# Redesigning a minibinder for a biotin ligase

The target is biotin--[biotin carboxyl-carrier protein] ligase from Alphaproteobacteria.

Target sequence: MSSAPVLPDGWRLVALESVGSTNDEAARLADDGATEGTVVWAREQTGGRGRRGRRWASPVGNLYTSTILRPDCPAARAAELGFVSALAVADIVPAGRTVRVKWPNDVLVDGGKVAGILLESAIAQTGVVQHVIAGIGINVGFAPELPEMRYPGAALGGSVETTLEKFTAALAARLAEWRRDGFAAVRAHWLAKAGPLGAEVDVKLGEELVRGRFGGVDHEGALLLETASGPRRIVSGELLGRAA

Starting binder: REKPFRIKLIFGFGGDYHGFSLERLRKAREQLRENIGDMTIEQLENILKAFLRQAIFIFSSHPDDDDEEYREIRKELEEIIREIREAIAKKKRQ

Every structure and binding outcome here is computed; none is measured.

## Round 1: R53V

Once R53V is introduced, the predicted interaction strengthens greatly. In the binder's second helix, Arg53 hydrogen-bonds to the backbone of target Ala76 and Glu220, whereas valine simply rests against Ala76. The binder resettles, its Gln43 and Asn46 gaining hydrogen bonds to target Gln125 and Thr126. A compact, nonpolar side chain probably allows a better overall fit. This becomes the working design.

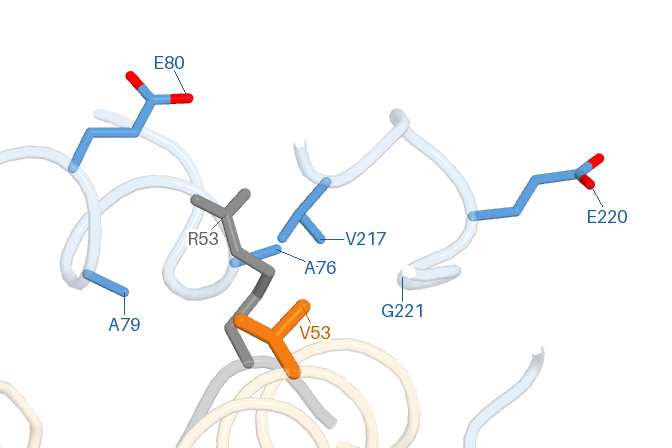
R53V near target Ala76, Ala79 and Glu220, with the old side chain gray, the new one orange and target residues blue. Dashes in these pictures mark polar contacts in a single prediction; the discussion ignores those that don't recur across predictions.

## Round 2: F11Q and Y17F

With F11Q and Y17F, predicted binding drops sharply. On the binder's strand, Gln11 keeps the backbone pairing with target Leu119 but loses phenylalanine's contact with Ala78. Binder loop residue 17, stripped of its hydroxyl, settles against target Gly116 and Leu118. The binder moves and loses both newly gained hydrogen bonds. Either replacement could be responsible, and the pair is discarded.

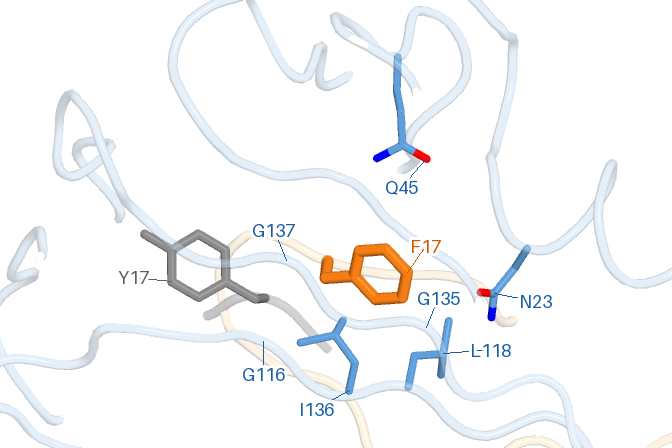
Y17F near target Gly116 and Leu118.

## Round 3: I7W and E69S

The binder bearing I7W and E69S is predicted to engage far less tightly than the working design. Beforehand, its Ile7 pairs backbones with target Ile123, and its Glu69 touches target Arg52. The variant cannot be placed reliably, so contacts cannot explain the loss. Neither replacement is kept.

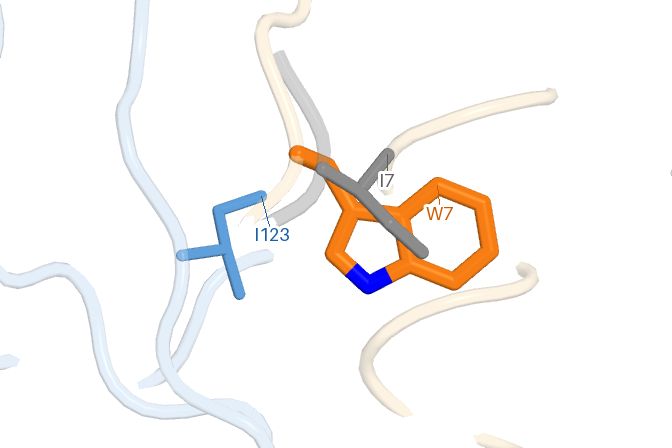
I7W beside target Ile123.

## Round 4: F11Y and Q43I

Consider F11Y with Q43I: computed affinity is lowered. Binder Tyr11 still pairs with target Leu119, but no longer contacts Ala78. Binder Ile43 touches target Thr126 and lacks the amide that bonded to Gln125. That missing bond may contribute, though the added tyrosine hydroxyl could too. The working design stands.

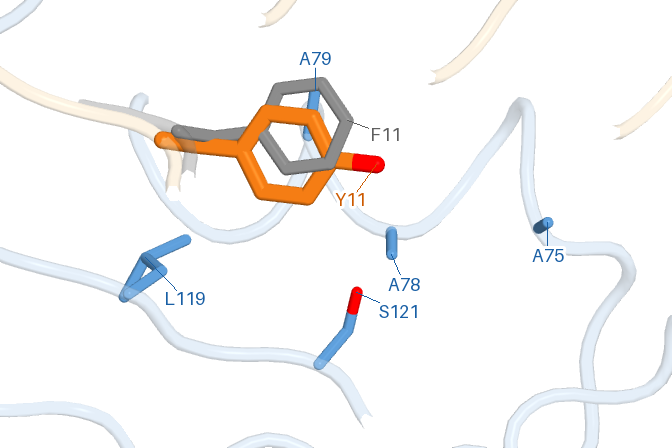
F11Y among target Ala78, Ala79 and Leu119.

## Round 5: G19A and Q43L

Once G19A and Q43L are introduced, the modelled interaction weakens greatly. Binder residue 19 only grazes target Leu118 in either form. Binder Leu43 stays against target Gln125, but its side chain cannot hydrogen-bond, and the complex rearranges. This again suggests that position 43 benefits from an amide, without isolating the effect. Both are dropped.

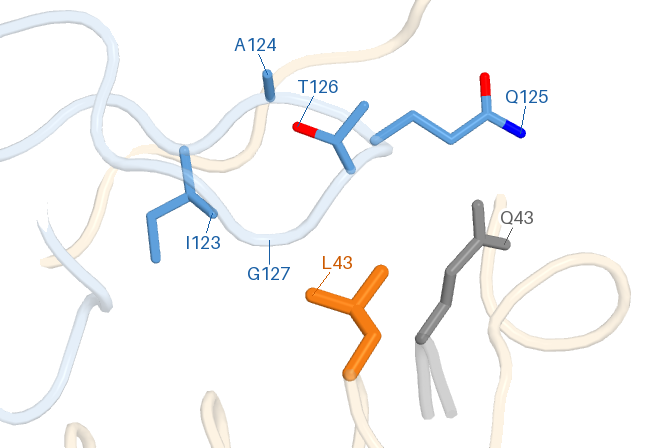
Q43L beside target Gln125 and Thr126.

## Round 6: N46E

With N46E, predicted binding falls steeply. Binder Asn46 hydrogen-bonds to the backbone of target Thr126. The longer, charged glutamate bonds instead to the backbone of target Ala75 and Ala76, and the binder is displaced. New hydrogen bonds apparently help little when they come with a poorer placement. Asn46 stays.

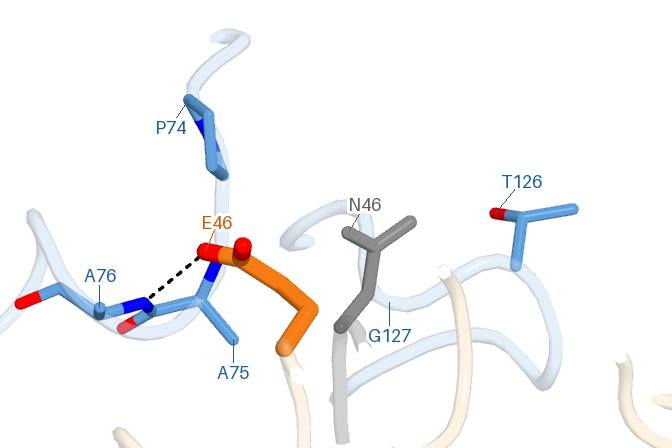
N46E near target Ala75, Ala76 and Thr126.

## Round 7: F13N

The binder bearing F13N is expected to hold far less tightly. Its Phe13 only brushes target Pro104 and Asn105, while Asn13 meets target Lys113 in an altered arrangement. These contacts hardly explain so large a loss; perhaps the ring supports the binder's own fold. Phe13 is retained.

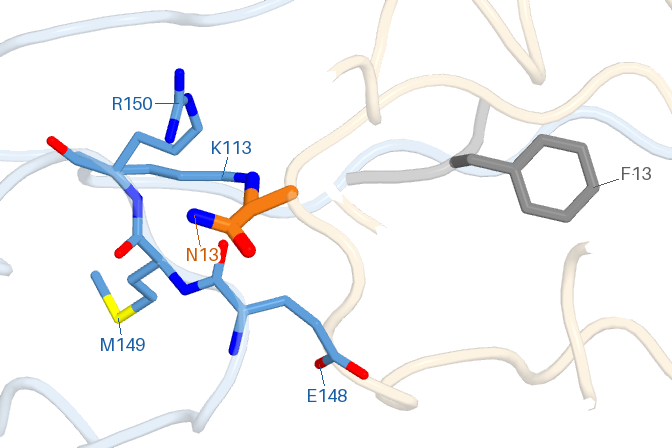
F13N near target Lys113, with the old binder overlaid on the new pose.

## Round 8: I47L

Consider I47L: predicted affinity is much lower. Binder Ile47 lies against target Gly127, but leucine finds no lasting partner, and the nearby bonds to target Gln125 and Thr126 disappear. Since the two side chains are isomers, the branching pattern probably matters here. Ile47 remains.

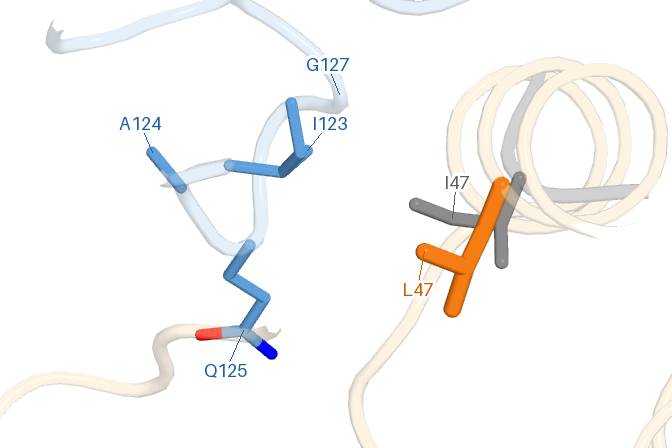
I47L near target Ile123 and Gly127.

## Round 9: F5G and D38Q

Once F5G and D38Q are introduced, the computed interaction weakens sharply. Glycine removes the binder ring that covers target Ala124 and Gln125. Binder Gln38 forms a hydrogen bond to Gln125, which aspartate scarcely reached, but binder Met39 loses its contact there and Gln43 its bond. The exchange seems a poor one, and neither replacement is adopted.

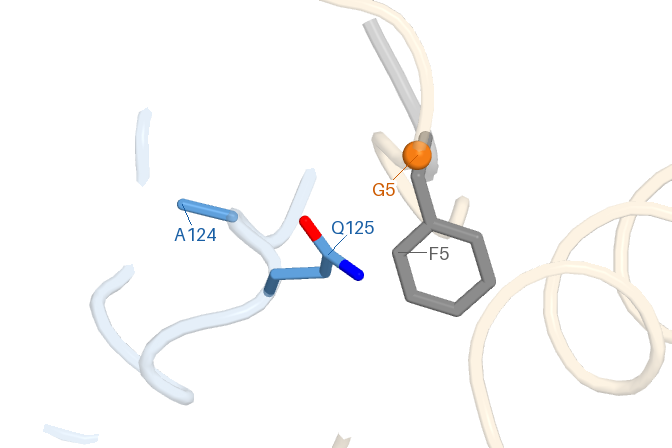
F5G beside target Ala124 and Gln125.

## Round 10: R6Y and V53I

With R6Y and V53I, predicted binding goes far down. Binder Arg6 forms a salt bridge with target Asp31, which neutral tyrosine reduces to a hydrogen bond. Binder Ile53 still touches target Ala76, but the binder repositions. Lost charge, added bulk or both may be responsible. The pair is set aside.

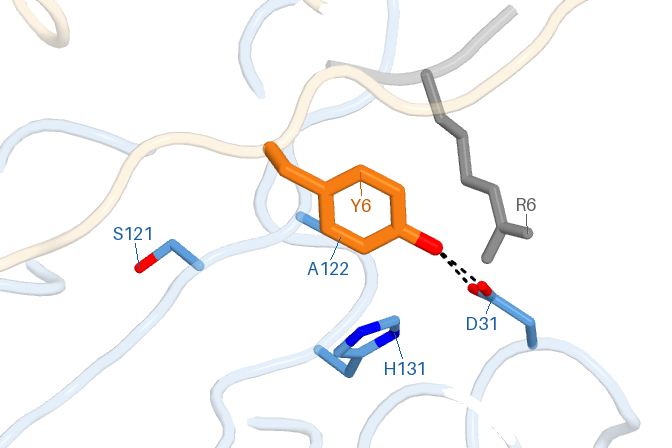
R6Y near target Asp31 and Ala122, with the old binder overlaid on the new pose.

## Round 11: R6G and N46Q

The binder bearing R6G and N46Q is modelled as engaging far less tightly. Its Gly6 gives up the salt bridge to target Asp31 and contacts with Ala122 and Gln130. Its Gln46, one carbon longer than asparagine, misses the bond to target Thr126. Either loss could matter, and the working design is unchanged.

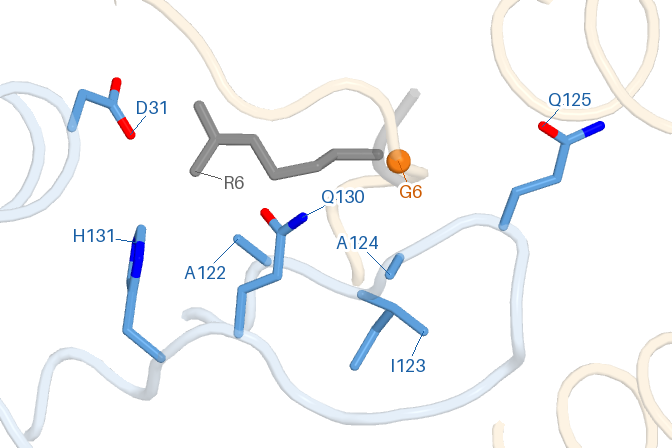
R6G near target Asp31, Ala122 and Gln130.

## Round 12: V53T

Consider V53T: expected affinity is greatly lowered. Binder Thr53 contacts target Ala79 rather than Ala76, and the bonds to target Gln125 and Thr126 vanish. Threonine resembles valine in shape, so its hydroxyl probably suits this alanine-lined patch poorly. Val53 stays.

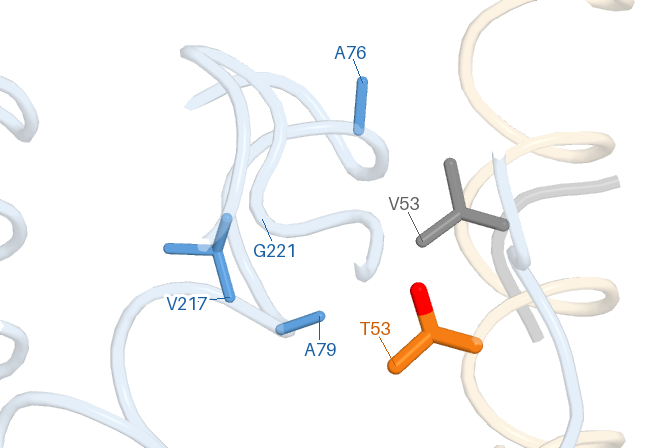
V53T near target Ala76 and Ala79.

## Round 13: G14S and N35H

Once G14S and N35H are introduced, the predicted interaction strengthens. Binder Gly14 makes a backbone hydrogen bond to target Lys113. Serine instead touches target Asp106 and bonds to the backbone of Ile117 through both its own backbone and its hydroxyl, extending the strand pairing. Binder His35 merely skims target Gln125, where asparagine had no stable contact. Serine is the likelier contributor, though untested alone. Both enter the working design.

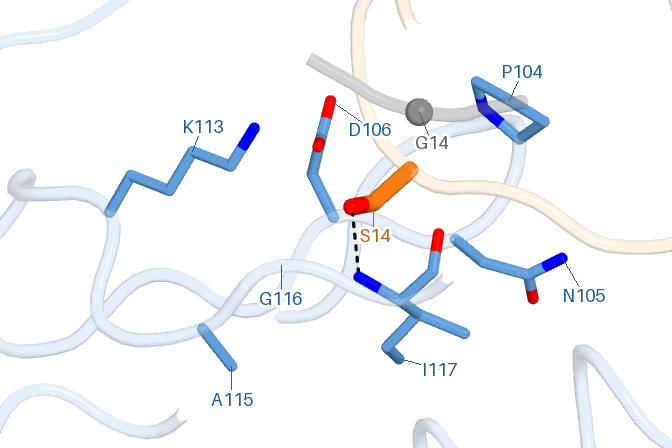
G14S near target Asp106, Lys113 and Ile117.

## Round 14: R24Y

With R24Y, predicted binding stays about level. In the binder's first helix, Arg24 forms a salt bridge with target Glu120 but sits near the target's positive Arg49. Tyrosine hydrogen-bonds to both, so the lost attraction may be offset by new bonds and less repulsion. Arg24 is kept.

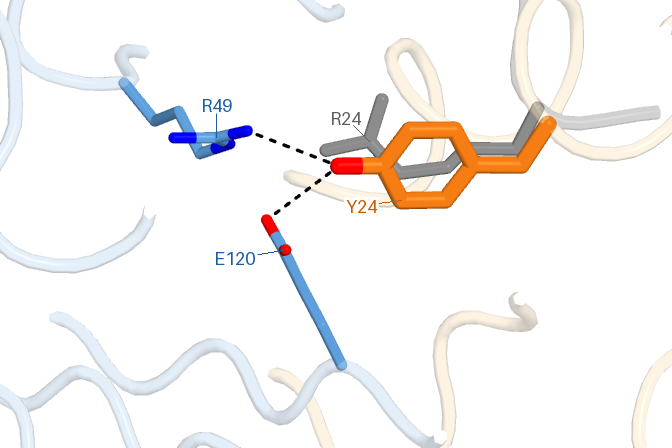
R24Y beside target Arg49 and Glu120.

## Round 15: F11Q and E69D

The binder bearing F11Q and E69D is predicted to engage more tightly than the working design. Where its Phe11 ring offered only packing, Gln11 hydrogen-bonds to target Ser121 and the backbone of Ala75. The shorter binder Asp69 loses glutamate's salt bridge to target Arg52. Both are carried forward.

F11Q also appeared in the unfavorable pair of round 2, without these side-chain bonds. Ser14 may now position the strand to allow them, although the accompanying replacement differs too.

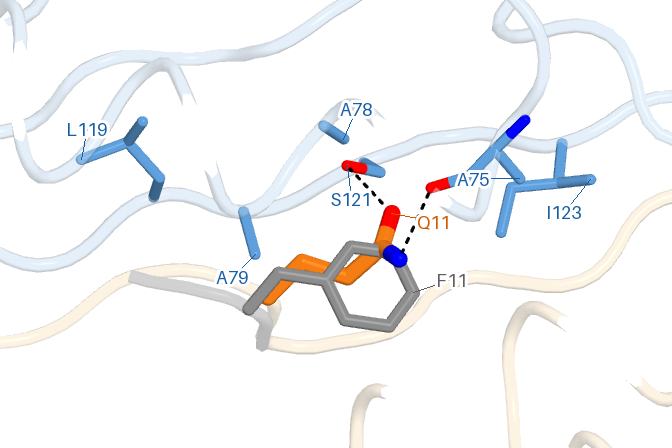
F11Q among target Ala75, Leu119 and Ser121.

## Round 16: S60E

Consider S60E: modelled affinity is lowered. Binder Ser60 makes a backbone hydrogen bond to target Trp103. Glutamate loses it and lies against target Trp103 and Val203, probably an awkward setting for a charge. Binder Asp16 also loses its salt bridge to target Arg51. Ser60 remains.

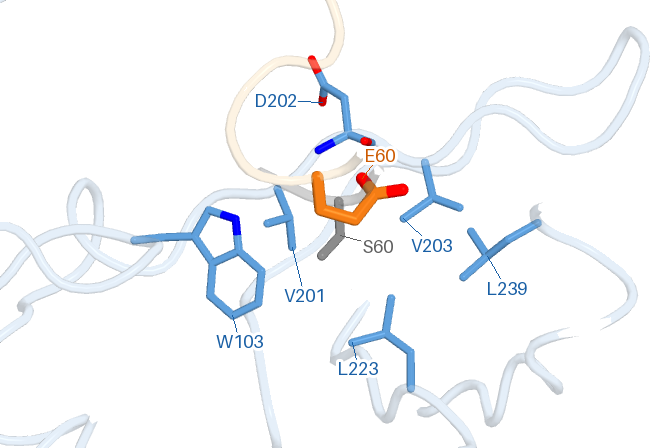
S60E near target Trp103 and Val203.

## Round 17: D64E

Once D64E is introduced, the predicted interaction persists essentially unaltered. Neither acid at this binder loop position contacts the target consistently, which probably explains the indifference. Asp64 is retained.

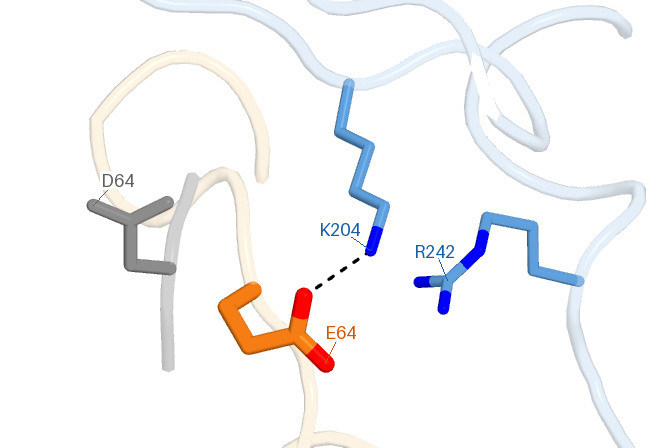
D64E with target Lys204 and Arg242.

## The final design

The best design comes from round 15 and carries F11Q, G14S, N35H, R53V and E69D. It is predicted to bind far better than the start, with a confidently modelled interface.

Final binder: REKPFRIKLIQGFSGDYHGFSLERLRKAREQLREHIGDMTIEQLENILKAFLVQAIFIFSSHPDDDDEDYREIRKELEEIIREIREAIAKKKRQ

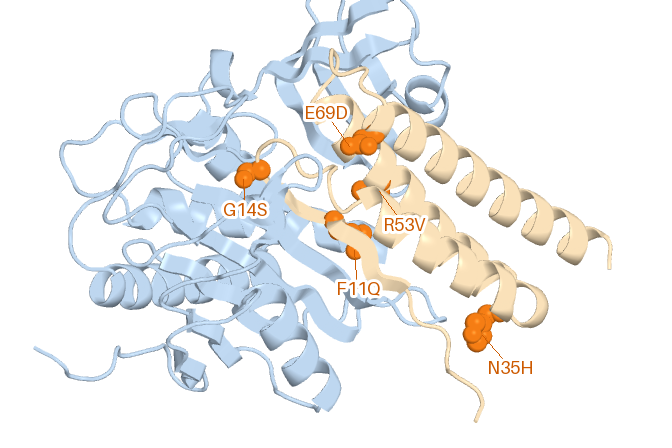
The final complex, with the target pale blue, the binder pale orange and changed side chains as orange spheres.

## What this target wants

The predictions favor a binder strand, residues 7 to 14, paired with target Ile117 through Ile123. Ser14 and, in its company, Gln11 add side-chain hydrogen bonds, though neither was tested alone. Nearby, the favored binder keeps aromatic Phe5 and Phe13, and a positive Arg6 facing target Asp31.

On the binder's second helix, the predictions favor amides at Gln43 and Asn46 and beta-branched Ile47 against target Gln125 through Gly127, with compact, nonpolar valine at 53 and small serine at 60. Binder Ile56, Phe57 and Phe59, never varied, cover hydrophobic target residues including Phe83, Leu223 and Leu239.

The models argue against arginine or threonine at binder position 53, glutamate at 46 or 60, asparagine at 13, leucine at 47 and probably nonpolar residues at 43. Most large predicted losses coincide with a displaced binder and broken bonds to target Gln125 or Thr126, so check those bonds after every replacement.